The target was a pyridoxamine 5'-phosphate oxidase family protein from Parvimonas.

Target sequence: MMFKEKYSKFFEKIGRSKFMVLSTSKDDFVTSRMVSIIVIDGKFYFQTDKNFKKYNQIIVNPNVSLCIDNIQINGICCDVGRPIENKTFCEIFKEKYPSSYKNYSLLESERLLEIEPIYIECWHYIEGVPYIEVFDVKNKKYTMKKYVR

Starting minibinder sequence: GQTAEDAIGDLVYLAGSDLIEPEVAAIATRFIMRVNSVSSNEAAKVSGVNRVIDLLQKQEITQADAERILEELRAA

Modelled complex:
Amino acid sequence: MMFKEKYSKFFEKIGRSKFMVLSTSKDDFVTSRMVSIIVIDGKFYFQTDKNFKKYNQIIVNPNVSLCIDNIQINGICCDVGRPIENKTFCEIFKEKYPSSYKNYSLLESERLLEIEPIYIECWHYIEGVPYIEVFDVKNKKYTMKKYVR
Amino acid sequence: GQTAEDAIGDLVYLAGSDLIEPEVAAIATRFIMRVNSVSSNEAAKVSGVNRVIDLLQKQEITQADAERILEELRAA
């Protein structure tokens, strides 16, 4: 099974926006909170004030994770500018979250963060049997295996 | 008019901010997790939660009042 086909199907199921739990860390201190994710071309985007804890952790340690339902994503997060300067992000974000756009996206302190996935793991139960679906994005490797203790 | 998704997005932003006290953020987070599986009535409660947090940030209500009102909204 080709990695590319499975990876494309994964993003079709995720769609253009999701609320996900974002975990960030600095000096072995991990914090987590929900963020509004916009999905563009296989990457995950969110905005935040640069004065918030999550931003200050990310600039020191770009390794992050996203979690939703049965999905865990490890990625590399970086500041890619102002949200209003990314046309595709703005169009989707403004359509979905017009109030947040009005209140926050225009602020000088609001930053756009891009998470490039490097590893994705999905847990499935098929007729009561656990399977682990893995996308090793860095190496373009896909596996779907029954979980064995 | 605010859509449910737009209201939830406001609450997600605030709950993940450093602008509100941890106890208020915890209540807000419980609402977010609840509405992923509920009707439009719960979405309307999210708009009410956003209003209470706005009043707290503007110091128009106390944290104790905000916590009480938010718990009443959650229980309804």

All structures here were predicted, and every binding outcome was computed from their interfaces rather than measured.

## Mutant 1: I8V, V12F, L14F, L19S

With I8V, V12F, L14F and L19S, predicted affinity worsened, so the starting design remained the parent. In that design, binder I8 rested on target F19, binder V12 sat against target F19, M34 and V35, and binder L14 grazed target Y104, all from helix 1. In the following loop, binder L19 leaned on target F52. The mutant could not be placed reliably. Phenylalanine may have crowded position 12 while valine and serine gave up nonpolar surface, but these effects were not separated.

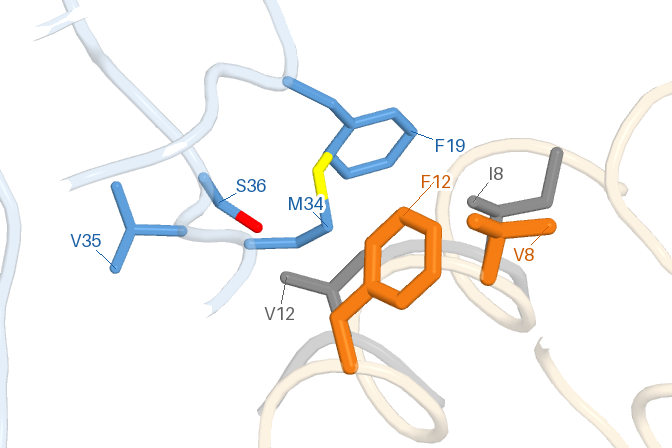
V12F and I8V near target F19, M34 and V35, with old side chains in gray, new ones in orange and target residues in blue. The close-ups each come from a single predicted structure, whose polar contacts are dashed; the text goes by what most predictions agree on, which may be fewer bonds.

## Mutant 2: A43E

When A43E was introduced, predicted binding improved greatly, and this mutant became the parent. Position 43 lay in binder helix 3, where neither alanine nor glutamate kept a stable contact with the target. The gains appeared in helix 1: binder E5 now packed against target F19 and hydrogen-bonded to target Y97, while binder D10 settled against target S99. The effect was presumably indirect, and the contacts did not reveal how it arose.

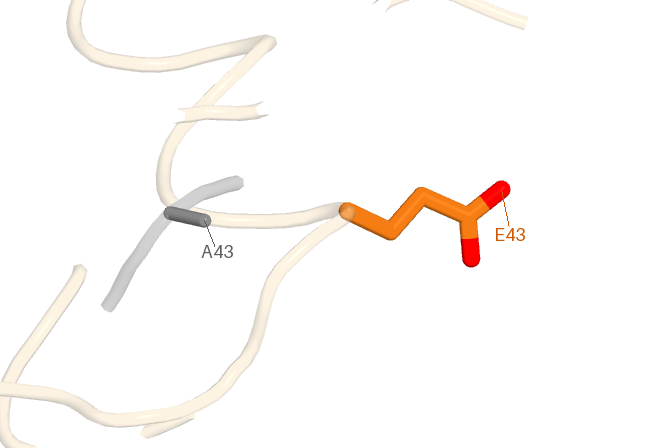
A43E, with the old binder laid onto the new pose and no target residue close enough to draw.

## Mutant 3: E5D, D6F, D10E, Y13R

E5D, D6F, D10E and Y13R were tried together, and modelled binding dropped sharply. Binder D6 had lain along target Y97, P98 and S99 and bonded to the S99 backbone, whereas F6 kept only P98. Binder E10 traded the hydrogen bonds to target S99 and S100 for one to Y104, and binder D5 only skimmed the surface. Binder R13 formed a salt bridge with target E110, which apparently could not make up for the losses.

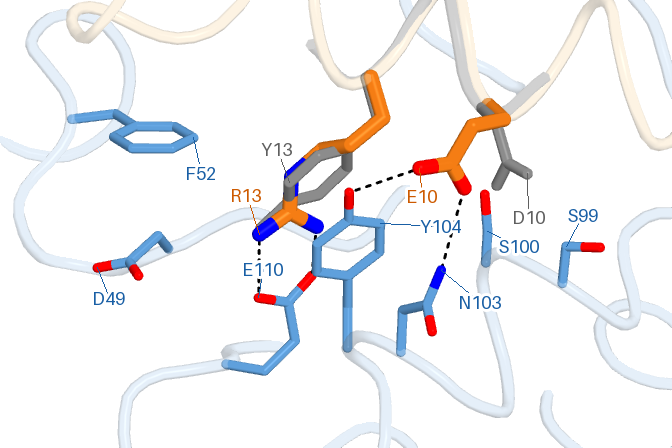
Y13R and D10E among target F52, S99, S100, Y104 and E110.

## Mutant 4: E5I, D10Q, Y13Q, S17T

The mutant carrying E5I, D10Q, Y13Q and S17T showed greatly diminished binding in the prediction. In the parent, binder E5, D10 and Y13 had hydrogen-bonded to target Y97, S99/S100 and E110, respectively, and binder S17 had touched target F52. No trustworthy pose emerged. Disturbing so many polar pairings along one helix may have left it without a preferred position.

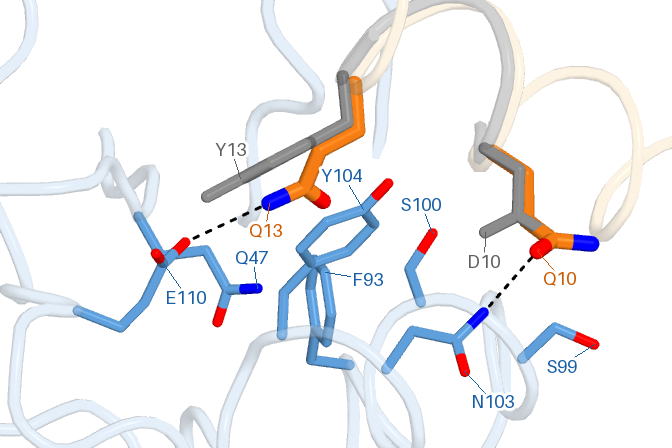
Y13Q and D10Q with target S99, S100, Y104 and E110.

## Mutant 5: E5D

Incorporating E5D alone left predicted affinity about the same, and the parent was kept. Binder E5 had reached target F19 and hydrogen-bonded to target Y97. Aspartate, with the same charge but one methylene fewer, only brushed those residues and target K96. This suggested that the Y97 bond was dispensable, and that E5D by itself did not explain mutant 3.

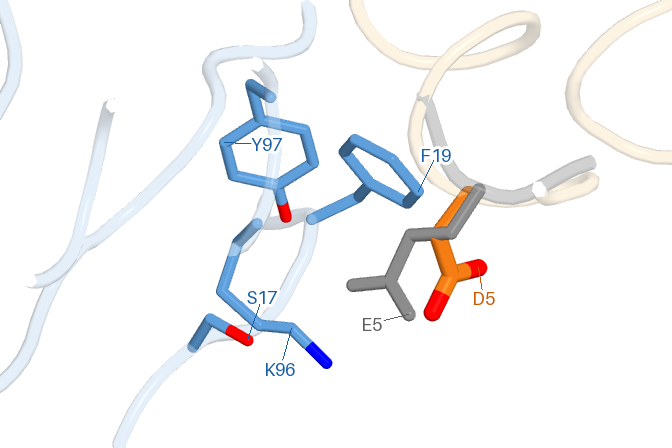
E5D beside target F19, K96 and Y97.

## Mutant 6: Q2I, D6E, Y13F, M33I

With Q2I, D6E, Y13F and M33I, computed affinity worsened severely. Binder E6 kept target P98 but lost Y97 and the S99 backbone bond, hinting that an acid here also needed a suitable length. Binder F13 retained only target Y104, and binder E5 came off target Y97. The new isoleucines gave up faint contacts, binder Q2's with target S99 and binder M33's with target M34. No single mutation could be blamed.

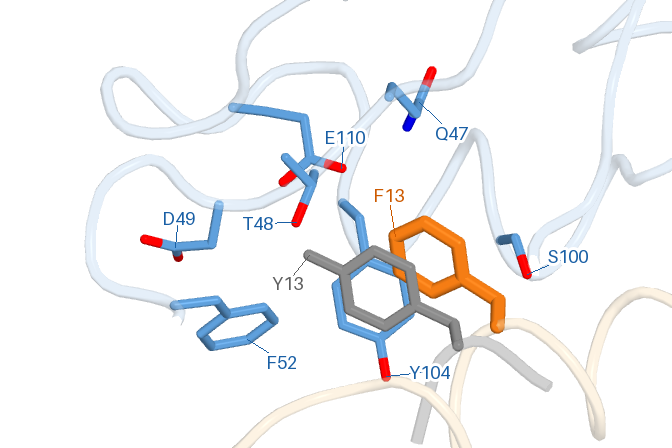
Y13F near target D49, F52, Y104 and E110.

## Mutant 7: Y13T

When Y13T was introduced, predicted binding stayed about the same, and the mutation was not carried forward. Binder Y13 had lain against target F52, Y104 and E110 and hydrogen-bonded to E110. The much smaller threonine reached only Y104. Elsewhere, binder D10 stopped packing against target S99, while binder T29 gained a contact with target M34. Either that gain compensated, or the tyrosine contributed less than its contacts suggested.

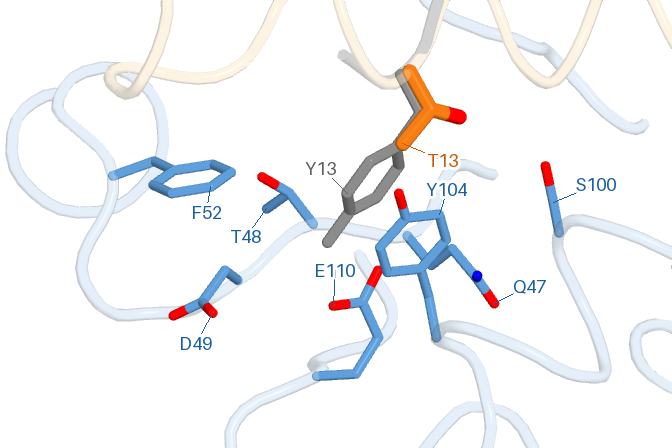
Y13T with target F52, Y104 and E110.

## Mutant 8: D18T

D18T was tried, and binding dropped according to the model. From the loop after helix 1, binder D18 had rested on target K53 and hydrogen-bonded to its backbone. Threonine touched target F52 and K53 but made no such bond. The lost bond was a likely cause, perhaps along with the removal of a negative charge near target K53 and K54.

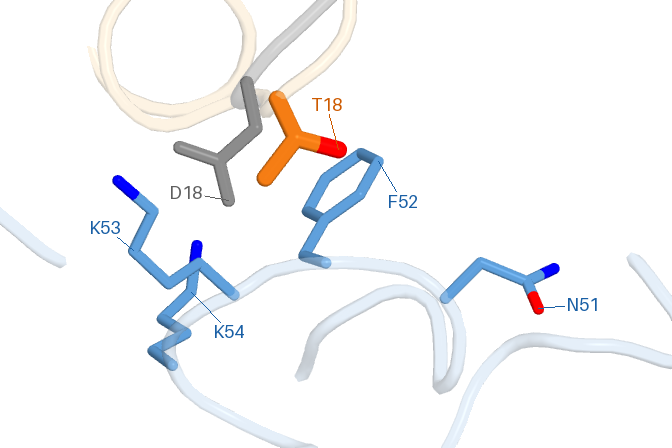
D18T beside target N51, F52, K53 and K54.

## Mutant 9: D6L, Y13L, G16T, D18E

Incorporating D6L, Y13L, G16T and D18E greatly reduced predicted affinity. The parent had hydrogen-bonded through each of these positions: binder D6, Y13, G16 and D18 to target S99, E110, K54 and K53, respectively. Leucine side chains could form no such bonds, and the larger residues at 16 and 18 may have disturbed the end of helix 1. The mutant's placement was too uncertain to confirm this.

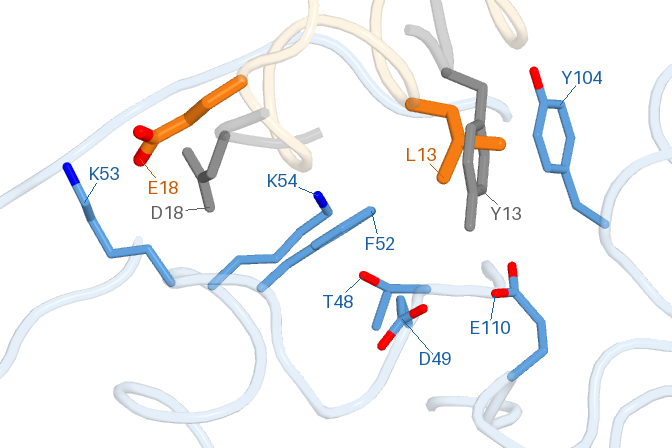
Y13L and D18E laid onto the parent's pose, near target F52, K53, Y104 and E110.

## Mutant 10: D6E, I8V, L14G, S17T

In the mutant with D6E, I8V, L14G and S17T, modelled binding was much diminished. No dependable pose was found, so any explanation was tentative. D6E lengthened the side chain facing target S99, I8V trimmed the one on target F19, and S17T added a branch beside target F52. Binder L14 had hardly touched the target, but a flexible glycine there could have destabilized helix 1.

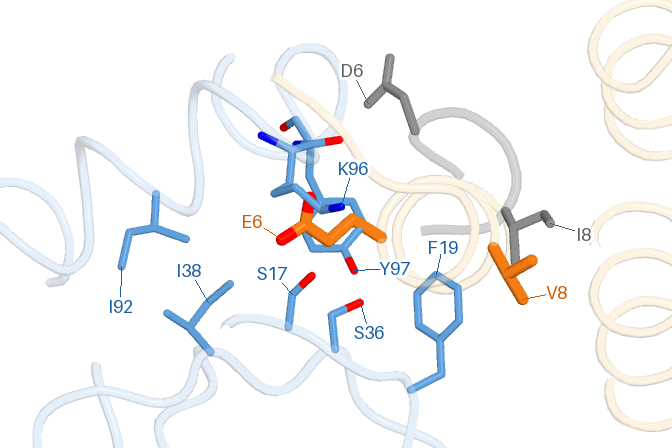
D6E and I8V laid onto the parent's pose, near target F19, K96 and Y97.

## Mutant 11: E5D, D10H, V12I, L14I

With E5D, D10H, V12I and L14I, predicted affinity improved, and this mutant became the parent. Binder H10 gave up the aspartate's bonds to target S99 and S100, instead packing against target S99 and Y104 and hydrogen-bonding to Y104, a dual role suited to a polar ring. Binder I12 brought an extra carbon to the same hydrophobic patch of target F19, M34 and V35.

Binder D5 kept target F19 but not Y97, and binder I14 still only grazed target Y104. Binder Q2 and D6 also gained hydrogen bonds to target S99. Since E5D had been neutral alone, D10H and V12I were plausible contributors, though neither was isolated.

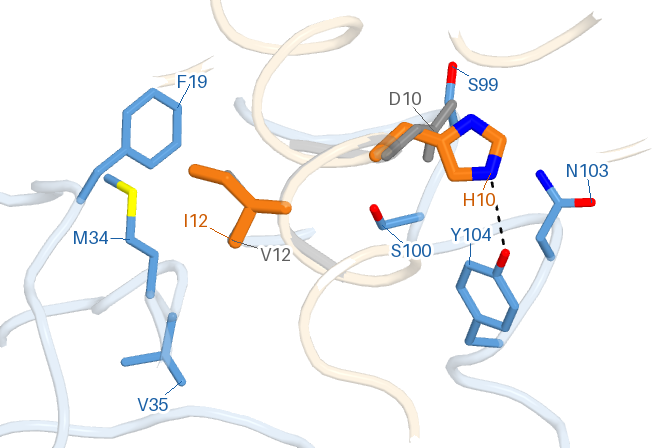
D10H and V12I with target F19, M34, V35, S99 and Y104.

## Mutant 12: D5V, G9T, I12V, G16W

When D5V, G9T, I12V and G16W were introduced, computed binding weakened drastically. Binder G9 had lain lightly against target F19, S36, Y97 and S100, and threonine there bonded to S36. Binder W16 met target R33 but lost glycine's backbone bond to target K54. Binder V5 shifted from target F19 to Y97, and binder V12 and L19 missed target V35 and F52, respectively. Valine at 12 had reached V35 before, so bulk replacing the glycines may have displaced the helix.

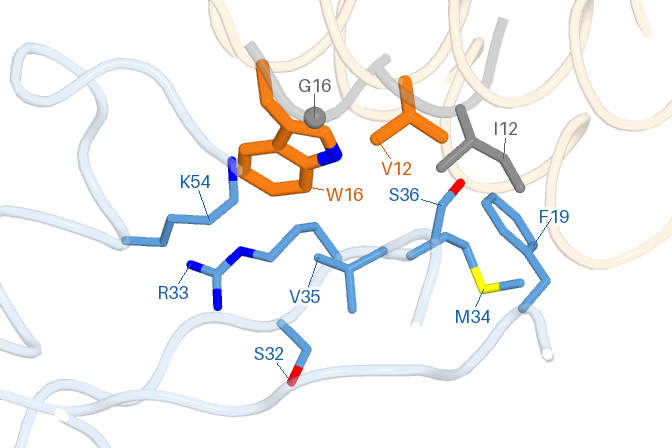
I12V and G16W near target F19, R33, M34, V35 and K54.

## Mutant 13: L19R

L19R was tried, and modelled binding held steady, leaving the parent unchanged. Arginine in this binder loop preserved leucine's contact with target F52 and added a salt bridge to target D49. The cost of desolvating the charges and ordering a long side chain may have cancelled the benefit.

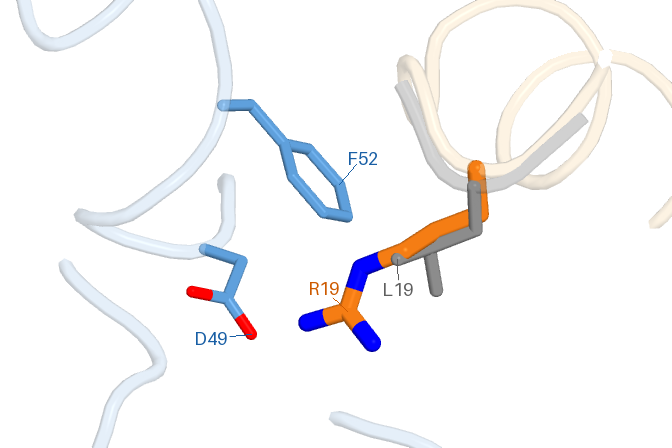
L19R beside target D49 and F52.

## Mutant 14: I14M

The I14M mutant preserved predicted binding and did not replace the parent. Both isoleucine and methionine at this helix 1 position made only glancing contact with target Y104. Exchanging one hydrophobic residue for another at the edge of the interface probably changed little that the target could sense.

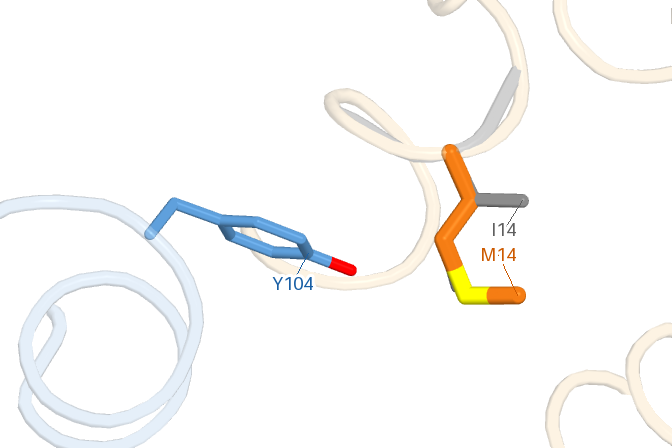
I14M next to target Y104.

## Mutant 15: D6T

Incorporating D6T sharply reduced predicted affinity. Binder D6 had fitted against target Y97, P98 and S99, hydrogen-bonding to both the backbone and side chain of S99. With threonine, the binder had no convincing docked position. A neutral, branched side chain probably could not replace a short carboxylate accepting hydrogen bonds at the start of a target helix. As a lone mutation, this was direct evidence that position 6 mattered in the model.

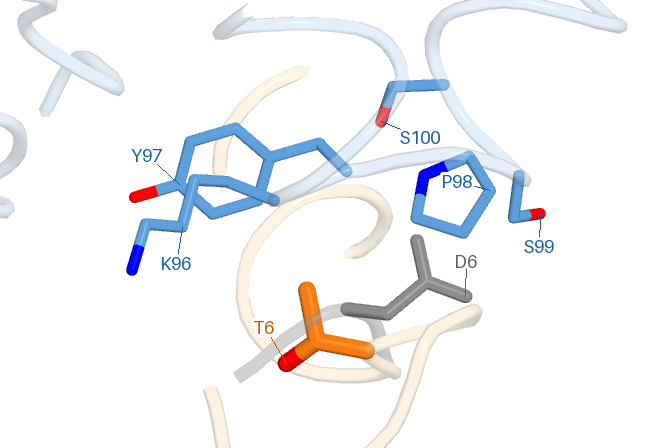
D6T with target Y97, P98, S99 and S100.

## Mutant 16: H10N, Y13H, D18P, L19D

With H10N, Y13H, D18P and L19D, computed affinity worsened greatly. Binder N10 lost the bond to target Y104, while binder H13 kept target F52 and Y104 but lost E110. In the loop, binder P18 touched target F52 instead of bonding to K53, and binder D19 made no lasting contact. The bond from binder G16 to target K54 also disappeared, suggesting that the loop had shifted, perhaps because of proline's restricted backbone.

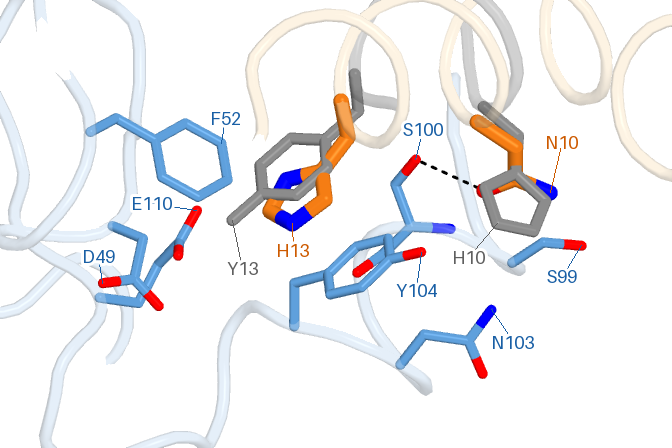
Y13H and H10N among target F52, S99, Y104 and E110.

## Mutant 17: I12H

When I12H was introduced, predicted binding weakened. Binder I12 had covered target F19, M34 and V35, but histidine missed V35. Binder I32, in helix 2, also lost its contact with target M34. A flat, polar ring seemed a poorer match for this greasy patch than a branched aliphatic side chain.

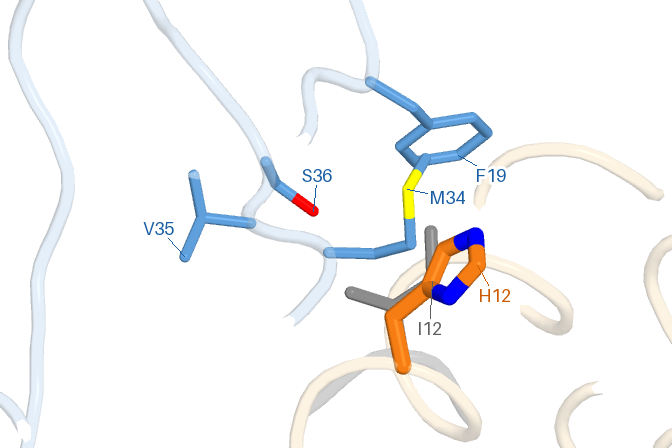
I12H beside target F19, M34, V35 and S36.

## Mutant 18: Q2S, D5K, D6N, I12L

Q2S, D5K, D6N and I12L were tried together, and binding fell steeply in the model. The complex was too uncertain for new contacts to be read. Binder Q2 and D6 had both bonded to target S99, D5K put a positive charge near target K96, and I12L moved the branch point facing target F19, M34 and V35. Given D6T, losing the carboxylate at 6 was a reasonable but unproven suspect.

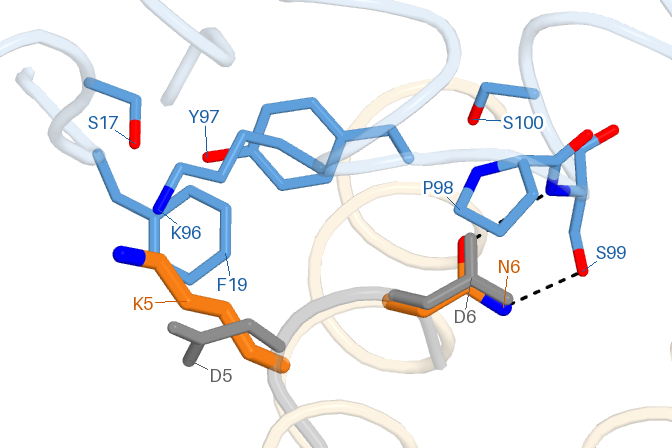
D6N and D5K near target F19, K96, Y97 and S99.

## Mutant 19: Q2Y, H10L, I12L, D18W

The mutant with Q2Y, H10L, I12L and D18W had strongly diminished predicted binding. Binder Y2, L10 and W18 lost the hydrogen bonds to target S99, Y104 and K53, respectively. The tryptophan lay on target F52, which binder L19 no longer contacted, and binder L12 missed target V35. Added hydrophobic bulk apparently did not substitute for well-placed polar groups.

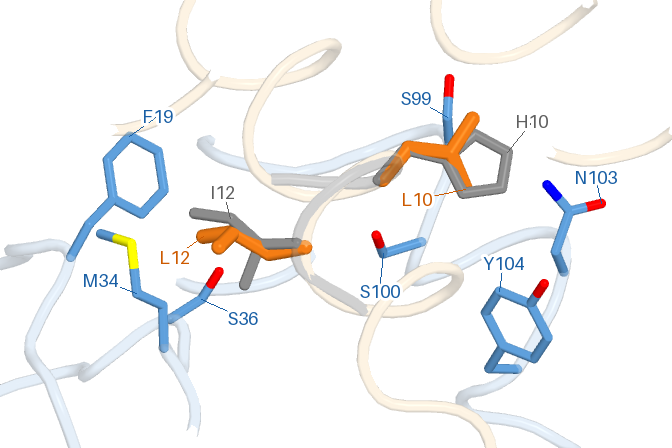
I12L and H10L with target F19, M34, S99 and Y104.

## What the predictions favored

The best design was mutant 11, which carried E5D, D10H, V12I, L14I and the inherited A43E, and was predicted to bind far better than the start.

Final sequence: GQTADDAIGHLIYIAGSDLIEPEVAAIATRFIMRVNSVSSNEEAKVSGVNRVIDLLQKQEITQADAERILEELRAA

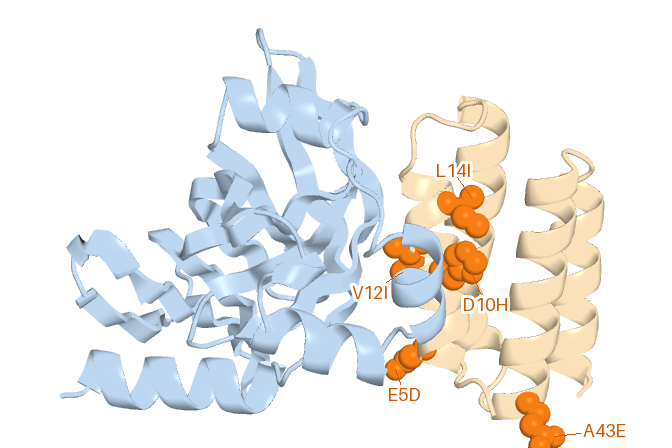
The whole final complex, with the target in pale blue, the binder in pale orange and side chains that differ from the start as orange spheres.

The predictions favored a binder whose first helix covered a hydrophobic patch, with an aspartate anchoring it near each end. Binder D6 at target Y97, P98 and S99 and binder D18 at the target K53 backbone were both supported by single mutations. Between them, binder I8 and a β-branched aliphatic residue at 12 suited the patch of target F19, M34 and V35, helped by binder I32. Histidine at binder 10, facing target Y104, was favored as part of a group, and glutamate at 43 was strongly favored for unexplained reasons.

The binder tolerated aspartate at 5, threonine at 13, methionine at 14 and arginine at 19. The predictions argued against replacing binder D6 or D18 or putting a polar ring at 12 and, from combined mutations only, against adding bulk at binder G9 and G16.